# Antibody Fv mutants against an ester cyclase from Geodermatophilaceae

Target sequence: MTPEENVAAVRRLVDTCVNAHRADLLDDHVNADVRVHAATPGDSPETVGIEELRAAFRGLRTVLGDLHVTVDDVVAAGDRVVVRWTATGVHTGELAGVPATGRPVRWGGTDVYRLDDGRIAEWWRNDDQAGLLAQLTAVAPA

Starting Fv, with heavy chain (HC) and light chain (LC) each numbered sequentially: VH: QVQLVESGPGRVKPSQTLSLTCTVSGDSLDLLKRKWNWIRQPAGKELEWIGRILNLFMIAYNPSLKSRVTISVDRSKNEFSLTLNSVTAADTAVYFCGRQEGRGRISYWGQGTLVTVSS VL: AIQMTQSPSTLSASVGDRVTITCRASQDISSYLAWYQQKPGKAPKLLIYDASTLQSGVPTRFSGSGSGTEFTLTISSLQPDDFASYYCQQAYSGRTFGRGTKVEIK

Computed backbone of the complex, before any changes:
């Protein structure tokens, strides 16, 4: 697969499984034994296998309404694709011990994907979850 | 030094709700870096995983218990809790909380608390 | 759910014996398997993770091997402190424990 074909594959994952809410179609985009790594050292892989990943996508929908990911930047070389992205959503469910606030949230990250014959085999997540948590717990000053 | 301590009632009547709290000391209840588990063990039987806090977005539950179980977090008290509805005698067990490091290792366990379900 | 079949259920052994406990997964779990030791009235203690990696502070007489569906815990020379129950646990998808192996004094 060319780097351009790998970029298209990652964009299809984002468009279909994330933005169109089709976690049921993950079989078309990732390997059955896909490995997903969190940013936290020593806690990798966080997710192993397509069913854990599917559950994670579905779980996200229970706490964030109107989730949308915009691909801001893409760099590809060899079997790697790097995506810088921004996500928006609405805090509609209990998240990190914080009851739903109904407030909009916006955070971002940079993810690295390893492609294997057009499917994602490995995925390193580097999102600003600390920034997201700060939005959920902020008390507006007077 | 990380310590986990389970607390709650030692006895619950059938059909009622079991509620337990795990208090974490020597570490923050970090939802960004750590996974936090509930596990139980009936007398003389195998350990049964109940559920875990996976990350900021997700709590995963044992499918056999999912309809009755809720795990929640109180970050201000450095605690996470277990609620199990509609208990029966089959829910009598020692209940443990645990901090997970890496994928398959629960390196820190509470000492456990016995919950007996009886009339 | 992934089932873990552990054998034997009880094992009688003497100090100094080589002890082998096996665990079989109902599907391929790669190397995502842990072994725990538990004494009566105590919480489990992690011995081995990722099938073969020894947890810090665990004696080197403990070792683990295997991948896929077949896994083994070995105690090379049984010590008095090793009489306990041992559990395997898969960490591939969900979490499932074996039924345990009680290692008893002969």
């Amino acid at each position: 697969m060319t780097p351009e074909e790998n970029v298209a594959a990652v964009r299809r994952l984002v468009d279909t499984c994330v933005n169109a809410h089709r976690a049921d179609l993950l079989d078309d985009h990732v390997n059955a034994d896909v490995r997903v790594h969190a940013a936290t050292p020593g806690d990798s892989p966080e997710t192993v296998g397509i069913e854990e990943l599917r559950a994670a996508f579905r779980g996200l929908r229970t706490v964030l309404g109107d989730l949308h990911v915009t691909v801001d930047d893409v760099v590809a070389a060899g079997d790697r694709v790097v995506v810088r992205w921004t996500a928006t959503g609405v805090h509609t469910g209990e998240l990190a011990g914080v009851p739903a606030t109904g407030r909009p949230v916006r955070w971002g990250g940079t993810d690295v994907y390893r492609l294997d014959d057009g499917r994602i085999a490995e995925w390193w997540r580097n999102d600003d979850q600390a920034g997201l948590l700060a939005q959920l717990t902020a008390v507006a000053p007077a | 030094q990380v310590q986990l301590v389970e607390s709650g009632p030692g006895r619950v009547k059938p059909s009622q709700t079991l509620s337990l709290t795990c208090t974490v000391s020597g570490d923050s209840l970090d939802l960004l870096k750590r996974k936090w588990n509930w596990i139980r063990q009936p007398a003389g039987k195998e350990l049964e995983w109940i559920g875990r806090i996976l990350n900021l977005f997700m709590i995963a539950y044992n499918p056999s218990l999912k309809s009755r179980v809720t795990i929640s977090v109180d970050r201000s008290k450095n605690e996470f809790s277990l609620t199990l509805n509609s208990v029966t005698a089959a829910d009598t067990a020692v209940y443990f909380c645990g901090r997970q490091e890496g994928r398959g290792r629960i390196s820190y366990w509470g000492q456990g608390t016995l919950v007996t379900v009886s009339s | 759910a992934i089932q873990m079949t552990q054998s034997p259920s009880t094992l009688s052994a003497s100090v100094g014996d080589r002890v082998t406990i096996t665990c079989r997964a109902s599907q391929d779990i790669s190397s995502y398997l842990a072994w725990y030791q538990q004494k009566p009235g105590k919480a489990p203690k992690l011995l081995i993770y990722d099938a073969s990696t020894l947890q810090s502070g665990v004696p080197t007489r403990f070792s683990g091997s295997g991948s896929g569906t077949e896994f083994t815990l070995t105690i090379s020379s049984l010590q008095p402190d090793d009489f306990a129950s041992y559990y395997c646990q898969q960490a591939y998808s969900g979490r499932t424990f074996g039924r345990g192996t009680k290692v008893e004094i002969k």

Binding was never measured, and every structure and effect described here was predicted by computation.

## CDR-H1 and the flanking HC loops

HC L32G left predicted binding essentially unchanged, so the starting design remained the parent. The leucine had packed against target Q129 and A130 and made a backbone hydrogen bond to T40, whereas glycine only grazed A38 to T40. The pose shifted, HC K33 took over the bond to T40, and HC K35 and R52 formed salt bridges with target E46, possibly offsetting the lost packing.

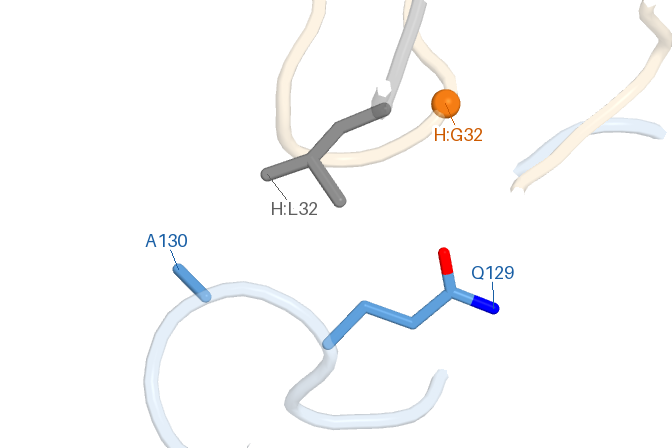
HC L32G near target Q129 and A130, with the old side chain in gray, the new one in orange and target residues in blue. Throughout, dashed lines are the polar contacts of just the one model drawn; only those that persist from model to model count as bonds in the text.

HC Y61K + R103Y outperformed the parent in silico and took its place. HC R103 had contacted target E46, V48 and E52; in a shifted pose, the tyrosine hydrogen-bonded to D43 through its backbone instead. HC K61 brushed target E52, where Y61 had made no stable contact. HC R52 gained a salt bridge to target E46, and HC N55 packed on Q129. The new seating may have mattered more than either side chain, and neither replacement was tested alone.

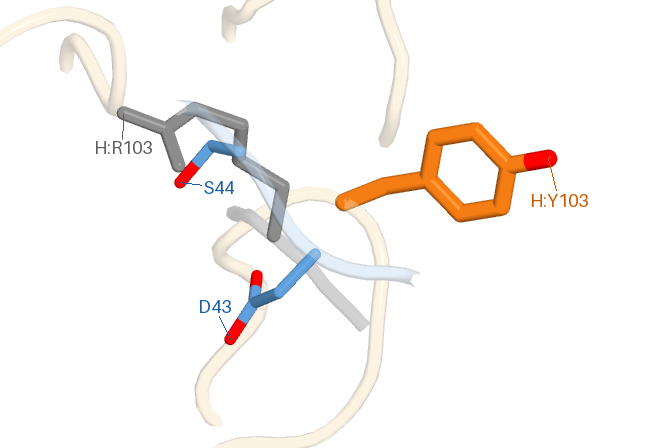
HC R103Y with target D43 and S44, the old binder superposed on the new pose.

## CDR-H2, with CDR-H3 and CDR-L3

With HC L56E + I59W and LC R95D, predicted binding was sharply reduced, and no reliable pose emerged. In the parent, HC L56 packed against target Q129, L132 and L133, HC I59 lay at the edge of E52, and LC R95 paired with E46. Putting a charge against leucines and an acid opposite a glutamate could each have been costly, but the effects could not be separated.

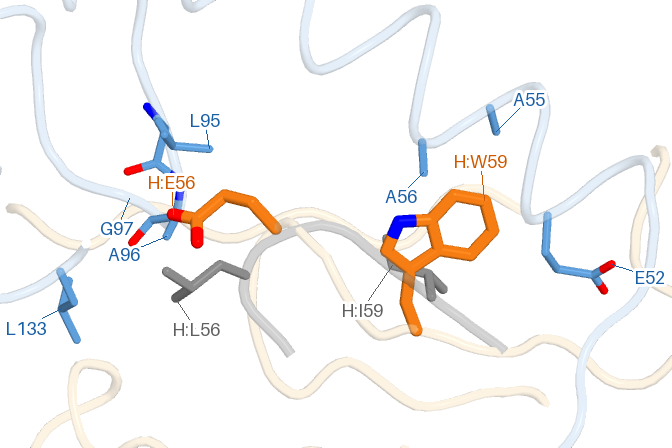
HC L56E + I59W laid onto the parent's pose, with target E52, A55, A56, L95, A96, G97 and L133.

The HC L54V + L56I mutant performed about as well as the parent in silico and was not kept. The shorter V54 still packed on target E46 but no longer on A38. HC I56 kept the backbone hydrogen bond to target Q129 and traded L133 for A96. As the pose moved, target E46 lost its salt bridge with HC R52 and gained a hydrogen bond from HC N55, so gains and losses may have balanced.

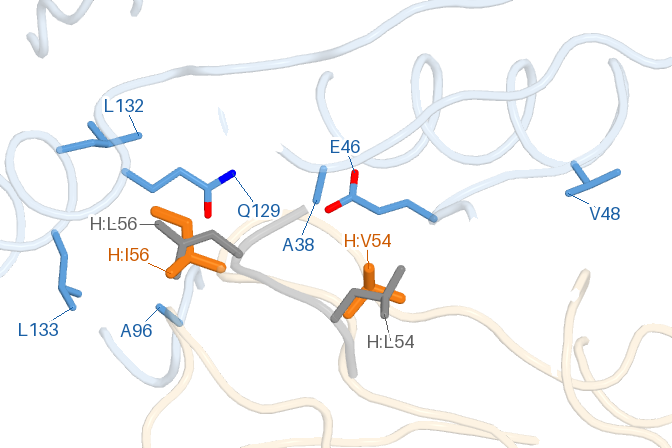
HC L54V + L56I with target A38, E46, V48, A96, Q129, L132 and L133.

HC L56M + G104V with LC G94Y underperformed by a wide margin in silico. The complex could not be modelled with confidence, leaving only the old contacts as clues. HC L56 had fitted against target Q129, L132 and L133, the backbone of HC G104 had bonded to D43, and LC G94 had scarcely reached E46. Added bulk at either glycine or a poorer fit of methionine could have been responsible.

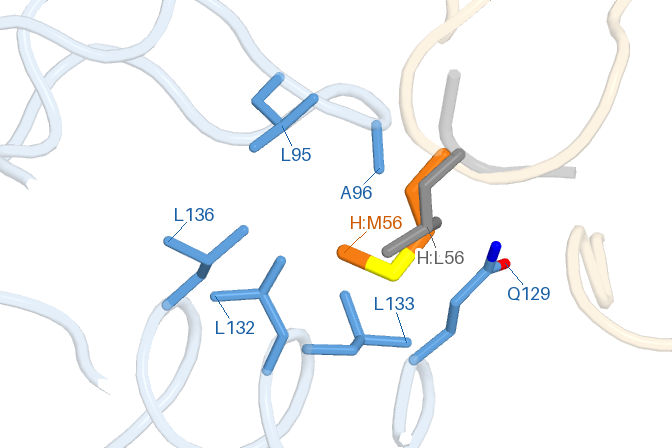
HC L56M among target L95, A96, Q129, L132, L133 and L136.

## The target loop around D43 to G49

On its own, HC G104L greatly reduced predicted binding. The glycine's backbone hydrogen bond to target D43 disappeared, and LC Y32 lost its packing on target S44 and P45. Having no side chain probably let glycine approach this loop more closely than leucine could.

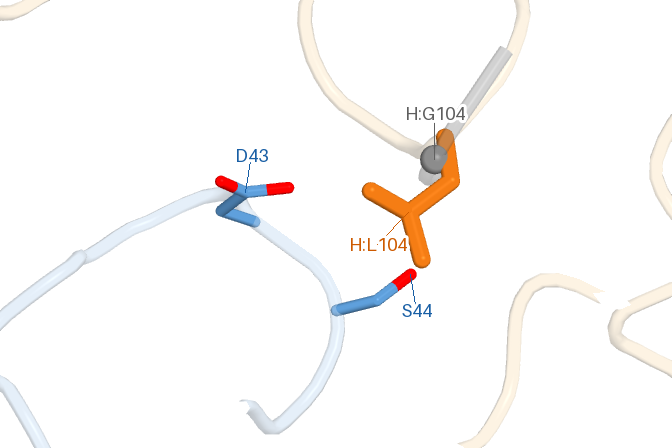
HC G104L beside target D43 and S44.

LC G94Y alone improved predicted binding and was carried forward. Where glycine had hardly touched the target, tyrosine packed on V48 and E52 and hydrogen-bonded to E52 and the G49 backbone. A ring with a polar tip seemed well suited to this mixed surface, outweighing a lost backbone bond from LC A91 to target S44. This also pointed to the HC replacements as the likelier problem in the earlier mutant containing Y94.

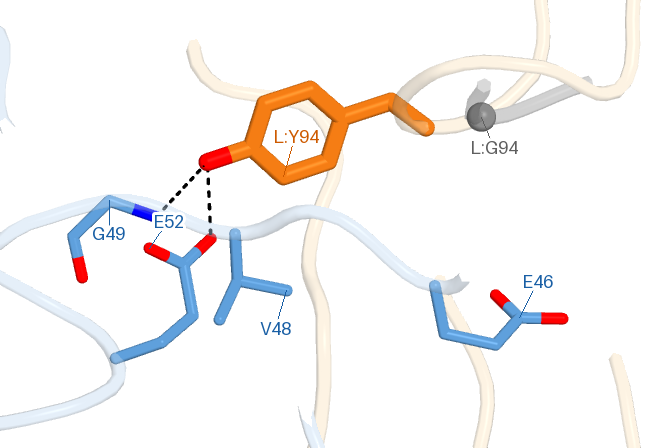
LC G94Y with target E46, V48, G49 and E52.

Predicted binding was little changed by LC Y32W, and the parent was retained. Tryptophan preserved the tyrosine's packing on target S44 and P45 and extended it to D43, while LC S93 gained a hydrogen bond to the target T47 backbone. Either aromatic ring apparently covered the proline adequately.

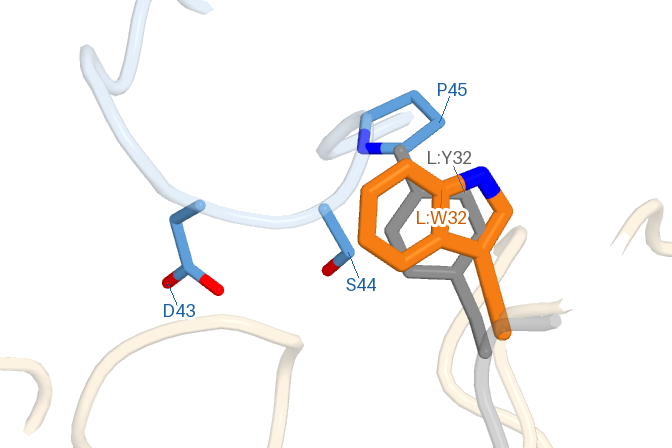
LC Y32W against target D43, S44 and P45.

## The CDR-H2 and CDR-H3 tips

HC L56I, now tested singly, underperformed the parent in silico. Both isomers packed on target A96 and Q129 and kept the backbone bond to Q129, but isoleucine touched L132 in place of L133. So small a difference did not clearly explain the loss. Isoleucine had been tolerated alongside HC L54V in an earlier parent, so its cost appeared to depend on context.

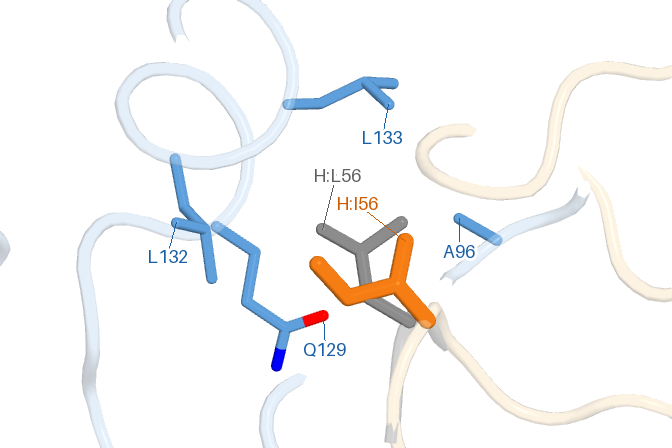
HC L56I with target A96, Q129, L132 and L133.

Repeated in this parent, HC G104L again reduced predicted binding, though less severely. Leucine packed on target S44 but gave up the glycine's backbone hydrogen bonds to D43 and S44. Nonpolar contact seemed a poor substitute for close backbone pairing.

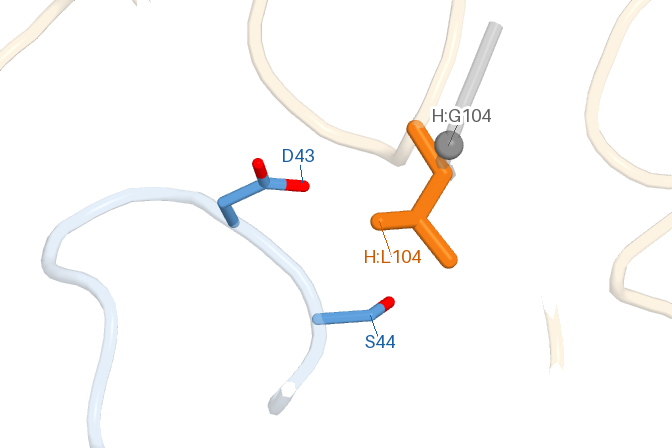
HC G104L next to target D43 and S44.

A large reduction in predicted binding followed HC L56Y, for which no dependable pose was found. Leucine had nestled among target A96, Q129 and L133. The long, rigid tyrosine may not have fitted there while preserving the backbone bond to Q129.

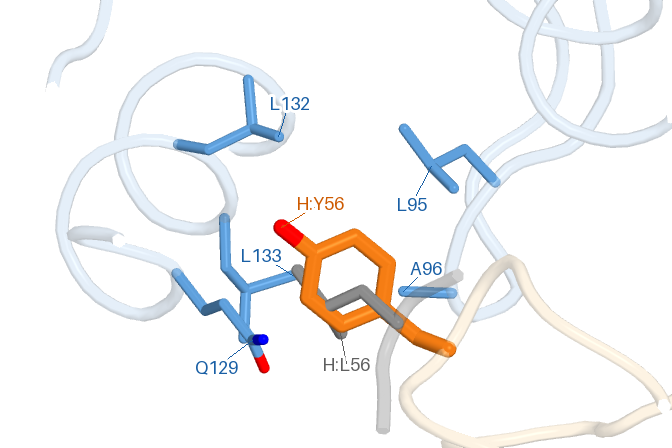
HC L56Y amid target L95, A96, Q129, L132 and L133.

HC N55R with LC S93T fell far below the parent in silico. HC N55 had hydrogen-bonded to the target A39 backbone; arginine instead formed salt bridges with E46 and D127 but came close to the like-charged R125. LC T93 engaged target V48 and E52, where serine had only skimmed T47. The pose shifted, parting HC R52 from target E46 and HC F57 from W107. Repulsion and displacement may have outweighed the new bonds, although neither replacement was isolated.

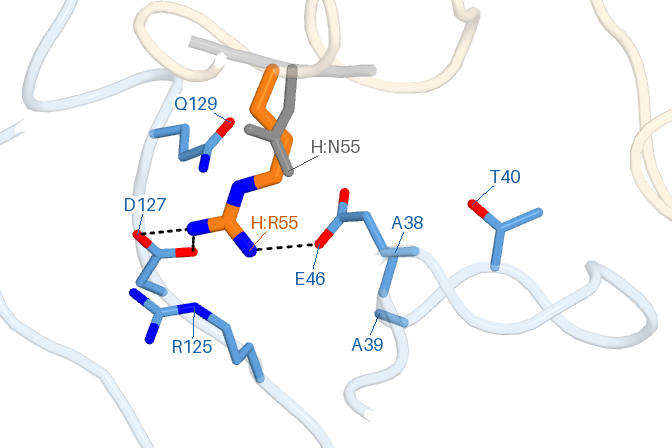
HC N55R with target A38, A39, T40, E46, R125, D127 and Q129.

## Around target E46 and R125

HC L31V + R34Y + Q100E made no appreciable difference to predicted binding and was set aside. HC V31 lost the leucine's packing on target A96, and position 34 made no lasting contact as either residue. HC Q100 had hydrogen-bonded to target D43 and E46, whereas glutamate placed a like charge near E46. These contacts looked less favorable and did not account for the neutral result.

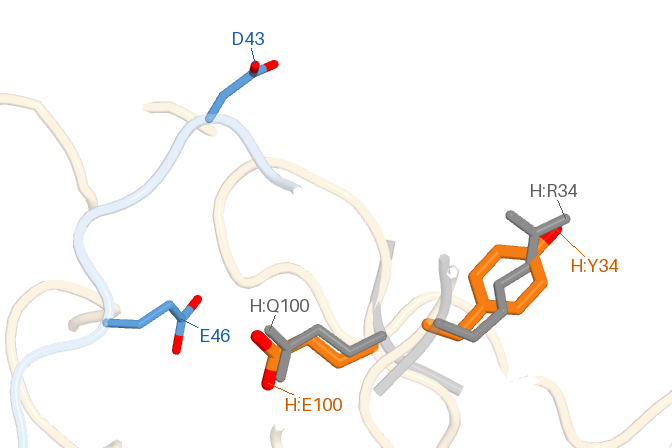
HC Q100E + R34Y with target D43 and E46.

For HC R52H + L56Y with LC A91T, predicted binding was heavily reduced and the pose could not be placed reliably. HC R52 had formed a salt bridge with target E46, which a shorter, mostly neutral histidine was unlikely to maintain. LC A91 had only grazed target S44 and P45. HC L56Y had already been as disruptive alone, so little could be inferred about the other replacements.

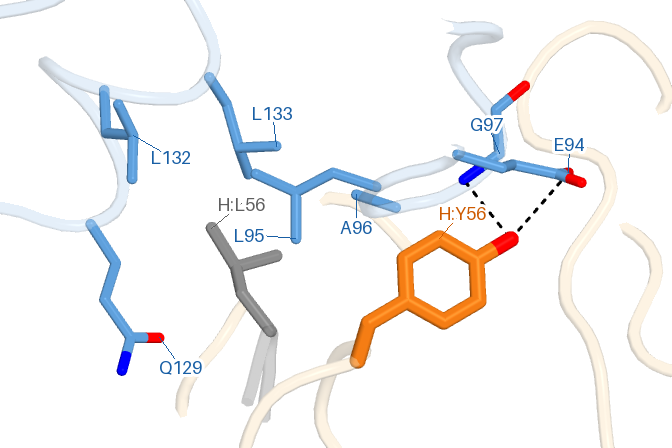
HC L56Y near target E94, L95, A96, G97, Q129, L132 and L133.

Combining HC N55D + M58L with LC S93G improved predicted binding, and this mutant became the parent. In place of asparagine's bond to the target A39 backbone, HC D55 formed a salt bridge with R125 and a hydrogen bond to Q129. HC L58 packed on target V48 and R125, where methionine had faced L53 and A56. LC G93 gave up only a marginal contact with target T47. Charge pairing with R125 was a plausible contributor, consistent with the arginine mutant, but the gain belonged to the set as a whole.

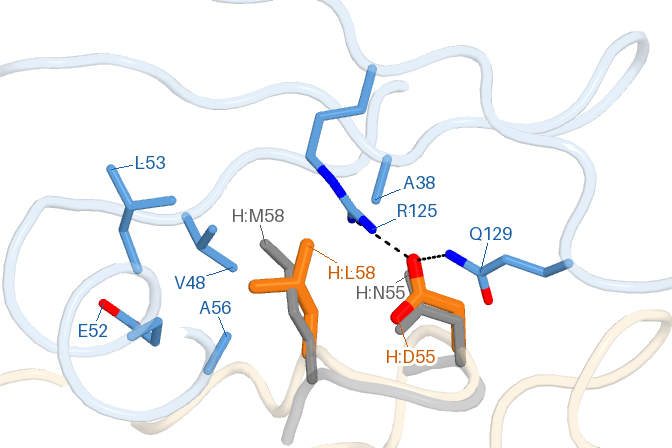
HC N55D + M58L with target A38, V48, E52, L53, A56, R125 and Q129.

LC Y32S + Y92P underperformed in silico and was dropped. Both tyrosines had packed on target P45, and LC Y32 also on S44. Serine made no steady contact, and proline merely brushed S44 and E46. LC Y94 also lost its hydrogen bonds to target G49 and E52, suggesting that the rings had helped position the neighboring contacts.

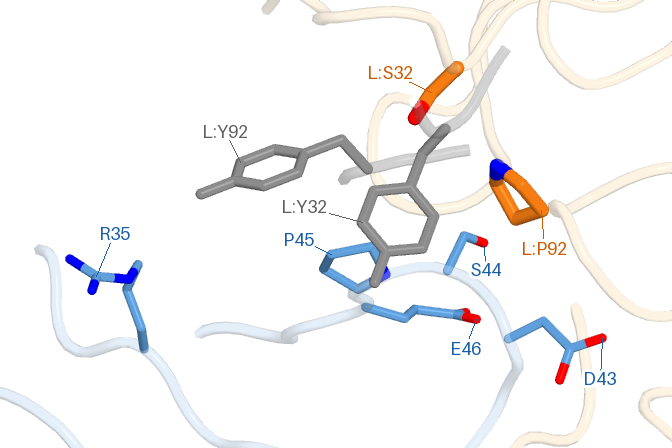
LC Y32S + Y92P with target R35, D43, S44, P45 and E46.

## The interface as a whole

The best design carried HC N55D + M58L + Y61K + R103Y and LC S93G + G94Y. It far outperformed the starting Fv in silico, with a confidently predicted interface.

Its sequence: VH: QVQLVESGPGRVKPSQTLSLTCTVSGDSLDLLKRKWNWIRQPAGKELEWIGRILDLFLIAKNPSLKSRVTISVDRSKNEFSLTLNSVTAADTAVYFCGRQEGYGRISYWGQGTLVTVSS VL: AIQMTQSPSTLSASVGDRVTITCRASQDISSYLAWYQQKPGKAPKLLIYDASTLQSGVPTRFSGSGSGTEFTLTISSLQPDDFASYYCQQAYGYRTFGRGTKVEIK

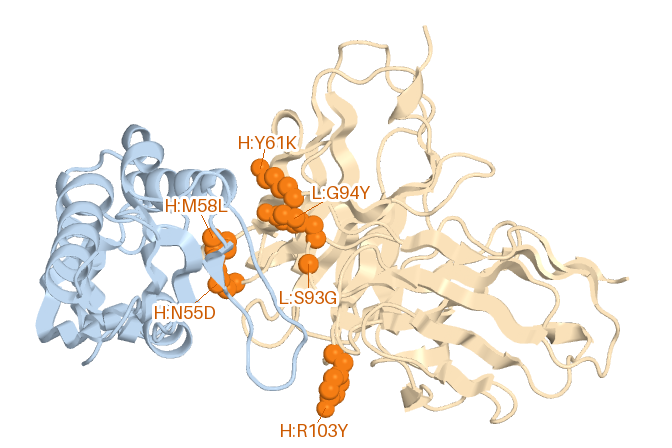
The whole complex, with the target in pale blue, the binder in pale orange and side chains differing from the start as orange spheres.

The predictions favored a nonpolar CDR-H2 tip, with leucine at HC 56 against target Q129 and HC F57 reaching target L60, L95 and L132. Beside it, the preferred combination put aspartate at HC 55 opposite target R125, with leucine at HC 58.

The acidic target loop was met by positive side chains, HC K35 at D43 and HC R52 and LC R95 at E46, and by the backbones of HC Y103 and G104 at D43. The models also favored aromatic rings at LC 32 and 92 over target P45, and tyrosine at LC 94 to bond with target G49 and E52.

The predictions argued against tyrosine or, less strongly, isoleucine at HC 56, bulk at HC 104, and removing both rings from target P45. On evidence from combined replacements only, they also disfavored a positive charge facing target R125 and the loss of the salt bridges to target E46.